User: My target is a MORN repeat protein from Propionibacteriaceae: MTIKPDPENTYKYDAQGELHCDDGPAITNDEGYEAWYKHGLRHREDGPAIIDPYDGSQEWWFEGDLHREDGPAIEYEDGYKEWWLHGKQQPSPDTPRLSAEEQRYLEETITPIREDYQIGMEEQS

My starting nanobody is: QVQLVESGGGLVQAGGTLKLSCAASGSSISNYAMAWYRQAPGKQRELVASITSRGITKYADSVKGRFTISKDNAENTLYLRMNSLKPEDTAVYYCKAYERTPYWLLLYWGQGTQVTVSS

Folding the sequences together gives this model.
Amino acid sequence: MTIKPDPENTYKYDAQGELHCDDGPAITNDEGYEAWYKHGLRHREDGPAIIDPYDGSQEWWFEGDLHREDGPAIEYEDGYKEWWLHGKQQPSPDTPRLSAEEQRYLEETITPIREDYQIGMEEQS
Amino acid sequence: QVQLVESGGGLVQAGGTLKLSCAASGSSISNYAMAWYRQAPGKQRELVASITSRGITKYADSVKGRFTISKDNAENTLYLRMNSLKPEDTAVYYCKAYERTPYWLLLYWGQGTQVTVSS
């Protein structure tokens, strides 16, 4: 079966058929989901590019990369946060210096969770 | 693609208990946010309970303290345990999951299971 856009959502596209909206989200629905795209790449400069009410999260993206300079690029409503610049995960600026064991826990727990979500970014090259 | 099939509905007297199941196939639900919705005749579909990929649960005020949502990743099944049932809980109950892809937001619904609570 061919994967198709879900009819419960609104999708906007550029002339080439890529997700896109100049002045708002390219994907929306009546439950508050928003996904902002520019020419097929997740992108927003003045706020989160993904607002996800189903998972309780917000994500900042710039030109297809997780990216936020003034705060965490991923925020969950339970307080879990991740910092990313240009698609590279960064240490938390608010976390005290971690022991080697705590650092390994962070690397083992957090980094693998994000790999499947970022696979689509490589399609842009 | 995931397919969702609800079961466990039926007729029960007020004060009774039911456990609804939503069996998923086609994909693992471990990373999905999921929810139970219900729709009574003549009313709009409403959210009953939800669970995030991080395991955080939320409940409609009308069911708080009586209903429990849980997700069993090994069985690939979402559950709703309903205690202290009331006639106003009578509805068709639907399981919902969503999948975010690079190009789509896909919302998956089950076909529903009827719950009828008699006074």

How does it sit?

Advisor: With each chain numbered sequentially, without an antibody scheme, the binder's CDR2 meets target Asp55, Glu77 and Asp78. In CDR3, Arg100 pairs with target Asp52 and Glu59, while Trp104 through Leu107 follow the target's N-terminal stretch. All structures and binding effects here are computed, not measured, and may be mistaken.

User: Does binder Lys58 to Arg compromise binding relative to the parent, the best design so far?

Advisor: Yes, predicted binding weakens, so the parent stays. Both residues form a salt bridge with target Glu77, and binder Lys96 gains one with target Glu8, so the contacts don't explain the decline.

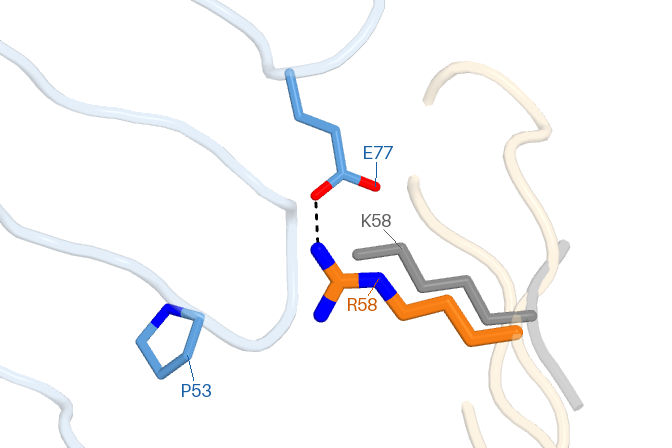
Lys58 to Arg, with the old side chain gray, the new one orange, and target Pro53 and Glu77 blue. Dashes in these pictures mark polar contacts in a single prediction; the text counts only contacts that most of the models share.

User: How would you classify the effect of Ala33 to Ile, Arg54 to Asn and Lys58 to Gln?

Advisor: Predicted binding is greatly decreased, and the candidate cannot be placed reliably. Removing the positive partners of target Glu77 and Asp78 may contribute, as may crowding where alanine met target Tyr54 and Asp55.

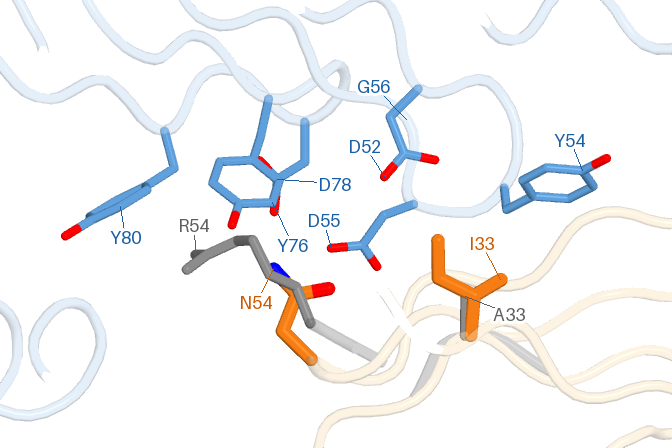
Ala33 to Ile and Arg54 to Asn, overlaid on the parent's pose, near target Tyr54, Asp55 and Asp78.

User: Should Tyr98 to Asn, Tyr103 to Phe and Leu106 to Met be avoided?

Advisor: As a set, yes; modelled binding drops. Position 98 loses its hydrogen bond to target Asp52, and binder Arg100 stops resting against target Tyr33 and Ile50. These losses may outweigh new contacts, including Phe103's backbone bond to target Tyr37.

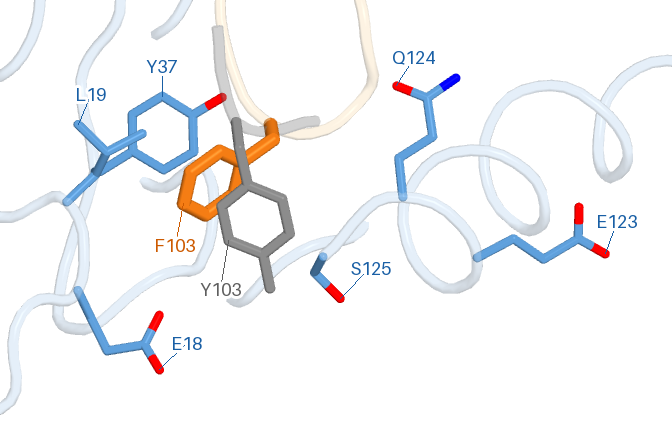
Tyr103 to Phe beside target Leu19, Tyr37 and Ser125.

User: What verdict would you give Leu107 to Phe?

Advisor: Favourable; predicted binding goes up, and this becomes the parent. Like leucine, phenylalanine touches target Asp6, Glu8 and Tyr54. Its larger ring may fill that space better, although the binder loses polar contacts with target Glu31 and Asp52.

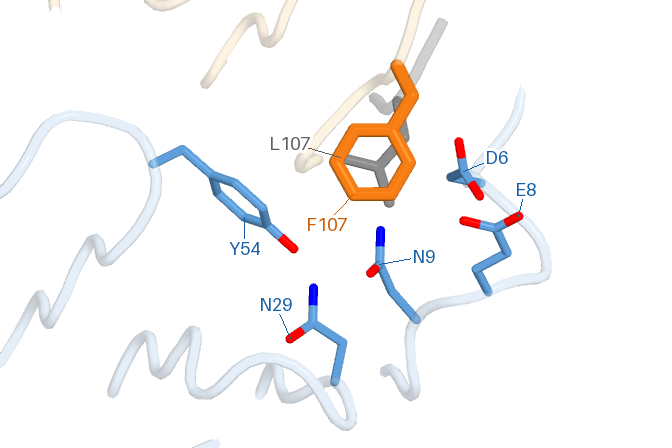
Leu107 to Phe among target Asp6, Glu8 and Tyr54.

User: Ala33 to Pro, Ser53 to Thr and Pro102 to Thr: keep or toss?

Advisor: Either; computed binding is about the same, so the parent stays. All three positions retain their contacts. Thr53 adds packing against target Asp55, perhaps offset by binder Phe107 losing its backbone hydrogen bond to target Asp6.

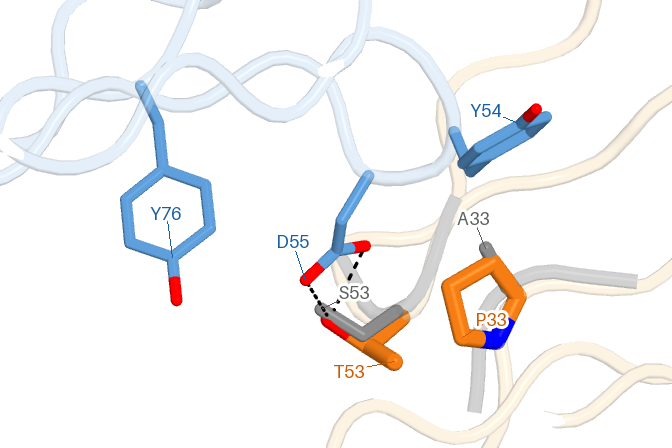
Ser53 to Thr and Ala33 to Pro beside target Tyr54 and Asp55.

User: Are Ser53 to Arg, Arg54 to Tyr and Arg100 to Tyr harmful or helpful?

Advisor: Very harmful in the prediction, with no dependable binding arrangement. The parent's Arg54 pairs with target Asp78, and its Arg100 with target Asp52 and Glu59. Uncharged tyrosines cannot replace those salt bridges, which is a plausible cause.

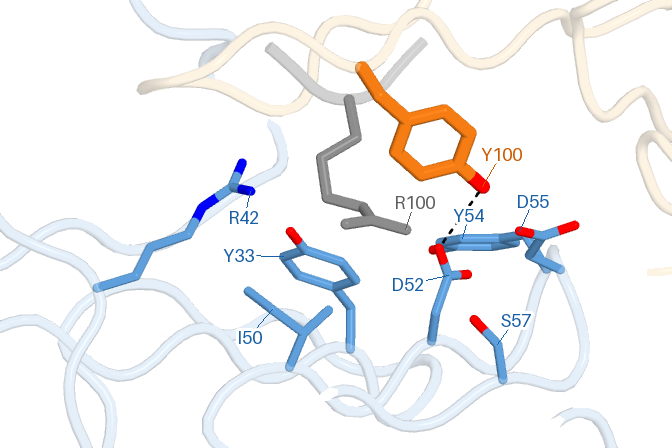
Arg100 to Tyr near target Tyr33, Ile50 and Asp52.

User: Do Ala33 to Pro, Tyr98 to Val and Tyr103 to Phe compromise binding?

Advisor: No, they are a predicted improvement, and all three carry forward. Positions 33 and 98 still lie against target Tyr54, while Phe103 reaches target Met1, whereas tyrosine only grazed the surface. Better nonpolar fit may help, but this candidate isolates no single substitution.

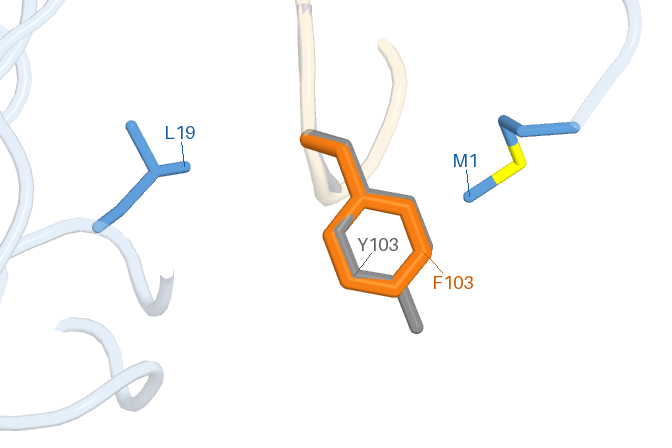
Tyr103 to Phe with target Met1 and Leu19.

User: Is binding increased, decreased or unchanged by Ser53 to Thr, Val98 to Asn and Trp104 to Asp?

Advisor: Essentially unchanged, as modelled, so the parent remains. Tryptophan touched target Ile3, Pro5 and Tyr11; aspartate keeps only Tyr11 but adds a hydrogen bond to it. The binder shifts, and fresh packing against target Leu19 and Pro7 may compensate for lost backbone bonds.

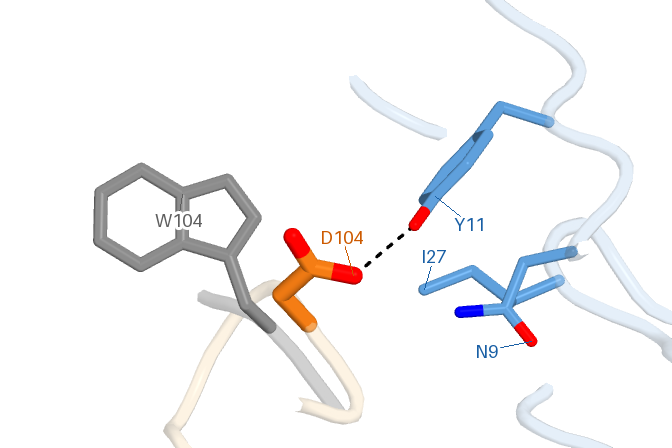
Trp104 to Asp near target Asn9 and Tyr11, with the parent overlaid on the new pose.

User: Should I avoid Trp104 to Phe, Leu105 to Tyr and Leu106 to Tyr?

Advisor: Yes, expected binding falls sharply. Positions 104 and 106 let go of the target's N-terminal stretch, and 105 trades backbone bonds with target Asn9 and Tyr11 for a hydrogen bond to Asp52. The binder moves, suggesting the loop cannot seat these rings in its former position.

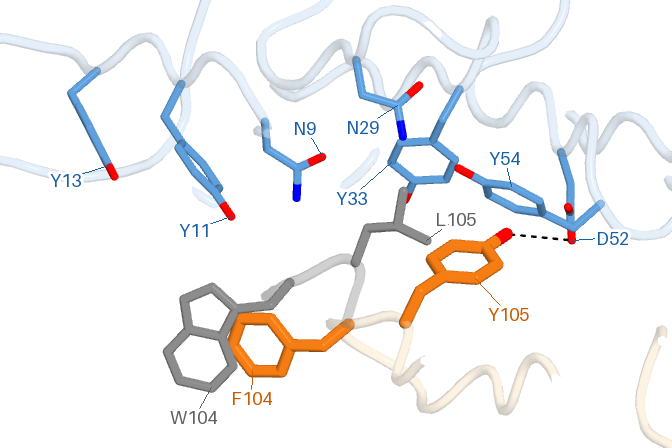
Leu105 to Tyr and Trp104 to Phe near target Tyr11, Tyr33 and Asp52.

User: What is your verdict on Ser53 to Arg, Leu105 to Val and Leu106 to Met?

Advisor: Unfavourable; predicted binding goes down. Arg53 gains a salt bridge with target Asp55, and Met106 still touches target Ile3. The shorter Val105 keeps its backbone bonds but loses packing against target Asn9 and Tyr54, which may be the cost.

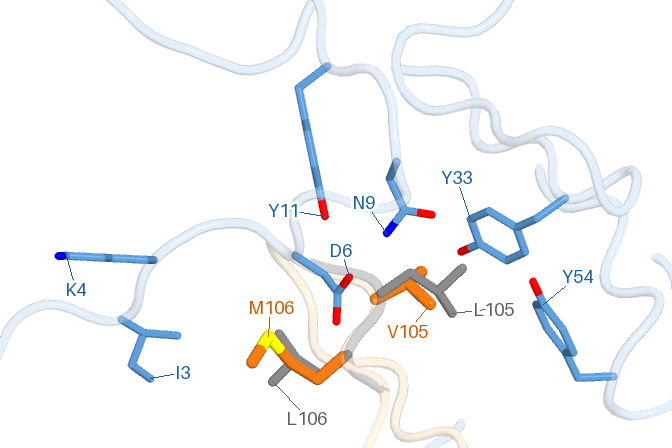
Leu105 to Val and Leu106 to Met near target Ile3, Asn9 and Tyr33.

User: Ser53 to Asp, Arg54 to Thr and Arg100 to Tyr: keep or toss?

Advisor: Toss; computed binding is far worse, and no trustworthy pose emerges. The arginines that paired with target Asp78 and Glu59 are gone, and Asp53 would put a negative charge beside target Asp55, probably adding repulsion.

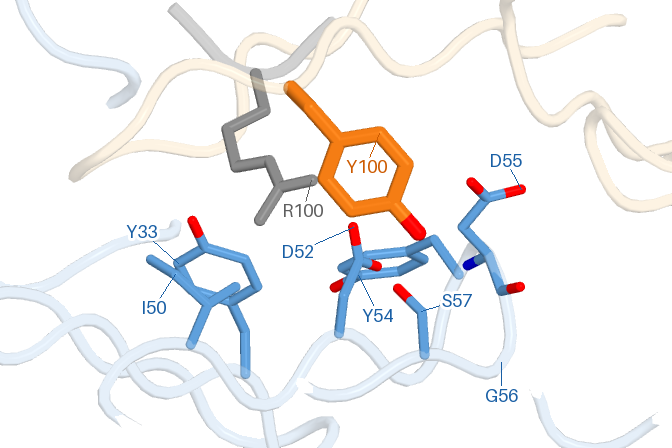
Arg100 to Tyr, overlaid on the parent's pose, near target Tyr33, Ile50 and Asp52.

User: Do Pro33 to Ala, Ser53 to Thr and Phe103 to Ile harm or help the complex?

Advisor: They are predicted to harm it. Positions 33 and 53 keep their partners, but Ile103 loses target Met1 and only brushes the surface. Binder Trp104 also leaves target Ile3, and Phe107 loses its backbone bond to target Asp6, suggesting a looser CDR3.

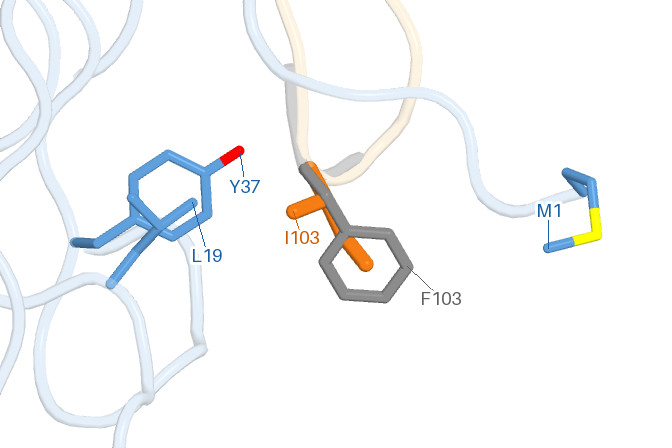
Phe103 to Ile with target Met1, Leu19 and Tyr37.

User: Do Arg54 to Tyr, Lys96 to Arg and Phe107 to Ile compromise binding?

Advisor: Yes, severely, according to the prediction. Tyr54 of the binder hydrogen-bonds to target Tyr76 but gives up the Asp78 salt bridge, while Ile107 loses target Glu8 and Tyr54. Arg96 still pairs with target Glu31. The pose shifts, and either loss could contribute.

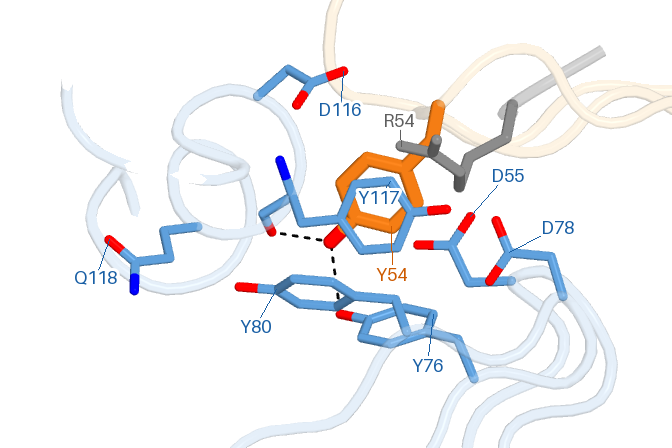
Arg54 to Tyr among target Tyr76, Asp78, Tyr80 and Tyr117.

User: How would you classify Pro33 to Ala alone?

Advisor: Modelled binding is greatly decreased. Both residues touch target Tyr54 and Asp55, yet with alanine, binder Trp104 loses target Ile3 and Pro5, and Phe107 its backbone bond to target Asp6. Proline matters in this parent, perhaps because its rigid ring helps position the neighbouring loops.

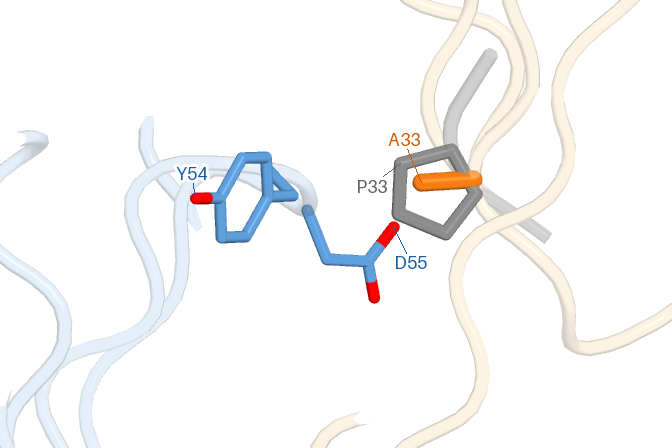
Pro33 to Ala against target Tyr54 and Asp55.

User: Should Tyr32 to Leu, Ser53 to Thr and Pro102 to Thr be avoided?

Advisor: No, they boost predicted binding, and this candidate becomes the parent. Thr53 keeps serine's hydrogen bonds to target Asp55 and adds packing, Thr102 keeps the backbone bond to target Tyr37, and neither residue at 32 makes lasting contact. Both threonines appeared in a neutral candidate earlier, so the source of the gain is unclear.

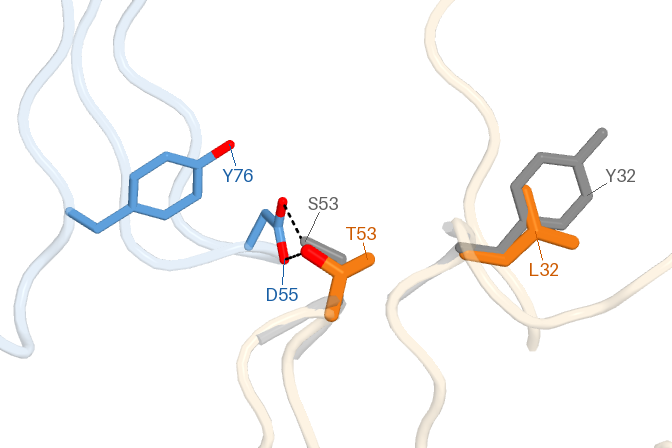
Ser53 to Thr and Tyr32 to Leu with target Asp55 and Tyr76.

User: What verdict do Val98 to Pro, Phe103 to Tyr and Leu105 to Ile get?

Advisor: Strongly unfavourable; expected binding plunges. Pro98 loses target Tyr54, Ile105 exchanges packing on target Asn9 for Tyr54, and position 103 stays on target Leu19. As the binder shifts, its Arg100 loses target Ile50 and Glu59, possibly because proline distorts CDR3.

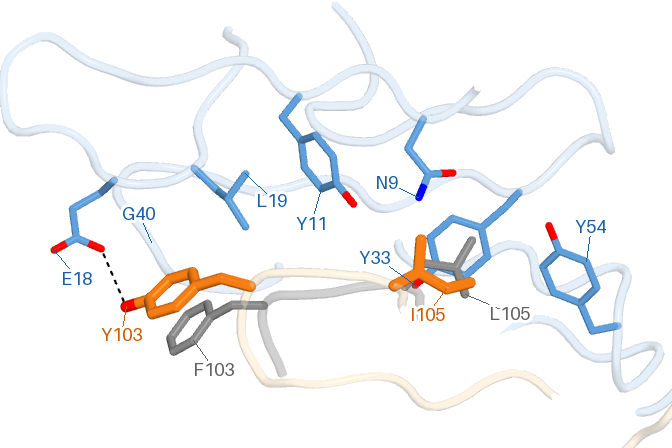
Leu105 to Ile and Phe103 to Tyr near target Asn9, Leu19 and Tyr33.

User: Thr52 to Ala, Lys96 to Arg and Arg100 to Leu: keep or toss?

Advisor: Toss; predicted binding worsens greatly. Positions 52 and 96 keep their partners. Leu100 still touches target Tyr33 but loses Ile50 and the salt bridges to Asp52 and Glu59, suggesting that a nonpolar side chain is not enough there.

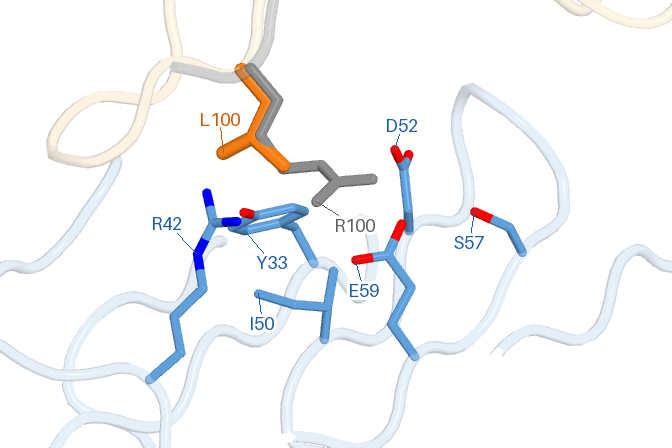
Arg100 to Leu among target Tyr33, Ile50, Asp52 and Glu59.

User: Is Thr102 to Gln harmful or helpful?

Advisor: Neither; it is computed to be roughly neutral, and threonine stays. The hydrogen bond to target Tyr37 comes from the backbone, which probably explains why proline, threonine and glutamine all support it.

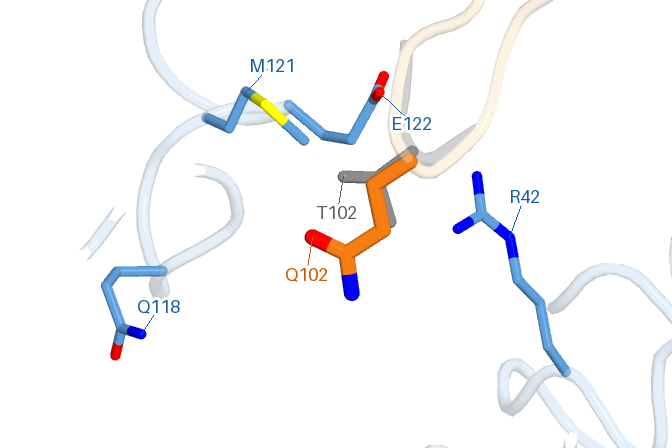
Thr102 to Gln near target Arg42, Gln118, Met121 and Glu122.

User: Which design is best overall, and what does this target want?

Advisor: The best in these predictions is: QVQLVESGGGLVQAGGTLKLSCAASGSSISNLPMAWYRQAPGKQRELVASITTRGITKYADSVKGRFTISKDNAENTLYLRMNSLKPEDTAVYYCKAVERTTFWLLFYWGQGTQVTVSS

It carries Tyr32 to Leu, Ala33 to Pro, Ser53 to Thr, Tyr98 to Val, Pro102 to Thr, Tyr103 to Phe and Leu107 to Phe. Its predicted binding is far better than the starting design's, with a confidently modelled interface.

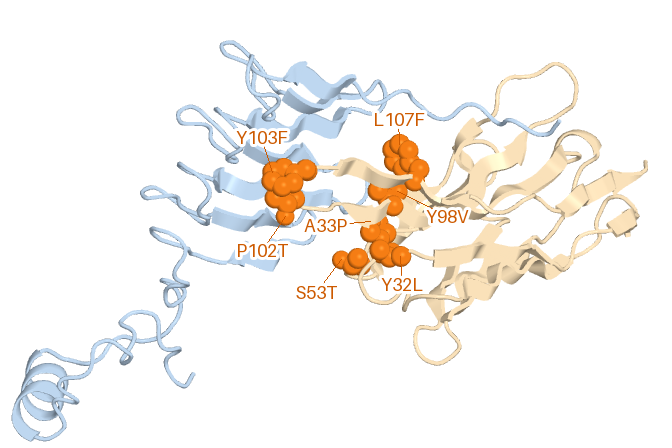
The final complex, with the target pale blue, the binder pale orange and side chains changed from the start as orange spheres.

The predictions favour positive side chains facing the target's acids: binder Arg54 at target Asp78, Lys58 at Glu77, Lys96 at Glu31, and Arg100 at Asp52 and Glu59. Every candidate lacking either arginine fares far worse, though always with other substitutions present.

They also favour close packing around target Tyr54, where single substitutions support binder Pro33 over alanine and Phe107 over leucine. Binder Thr53 offers a small hydrogen-bonding side chain to target Asp55, and Leu105 combines nonpolar packing with backbone bonds to target Asn9 and Tyr11. Binder position 102 appears tolerant.

For predicted binding, avoid removing those arginines, reverting Pro33 to alanine or swapping Lys58 for arginine. Be wary too of proline at 98 and of replacing Leu105, although that evidence comes only from combined substitutions.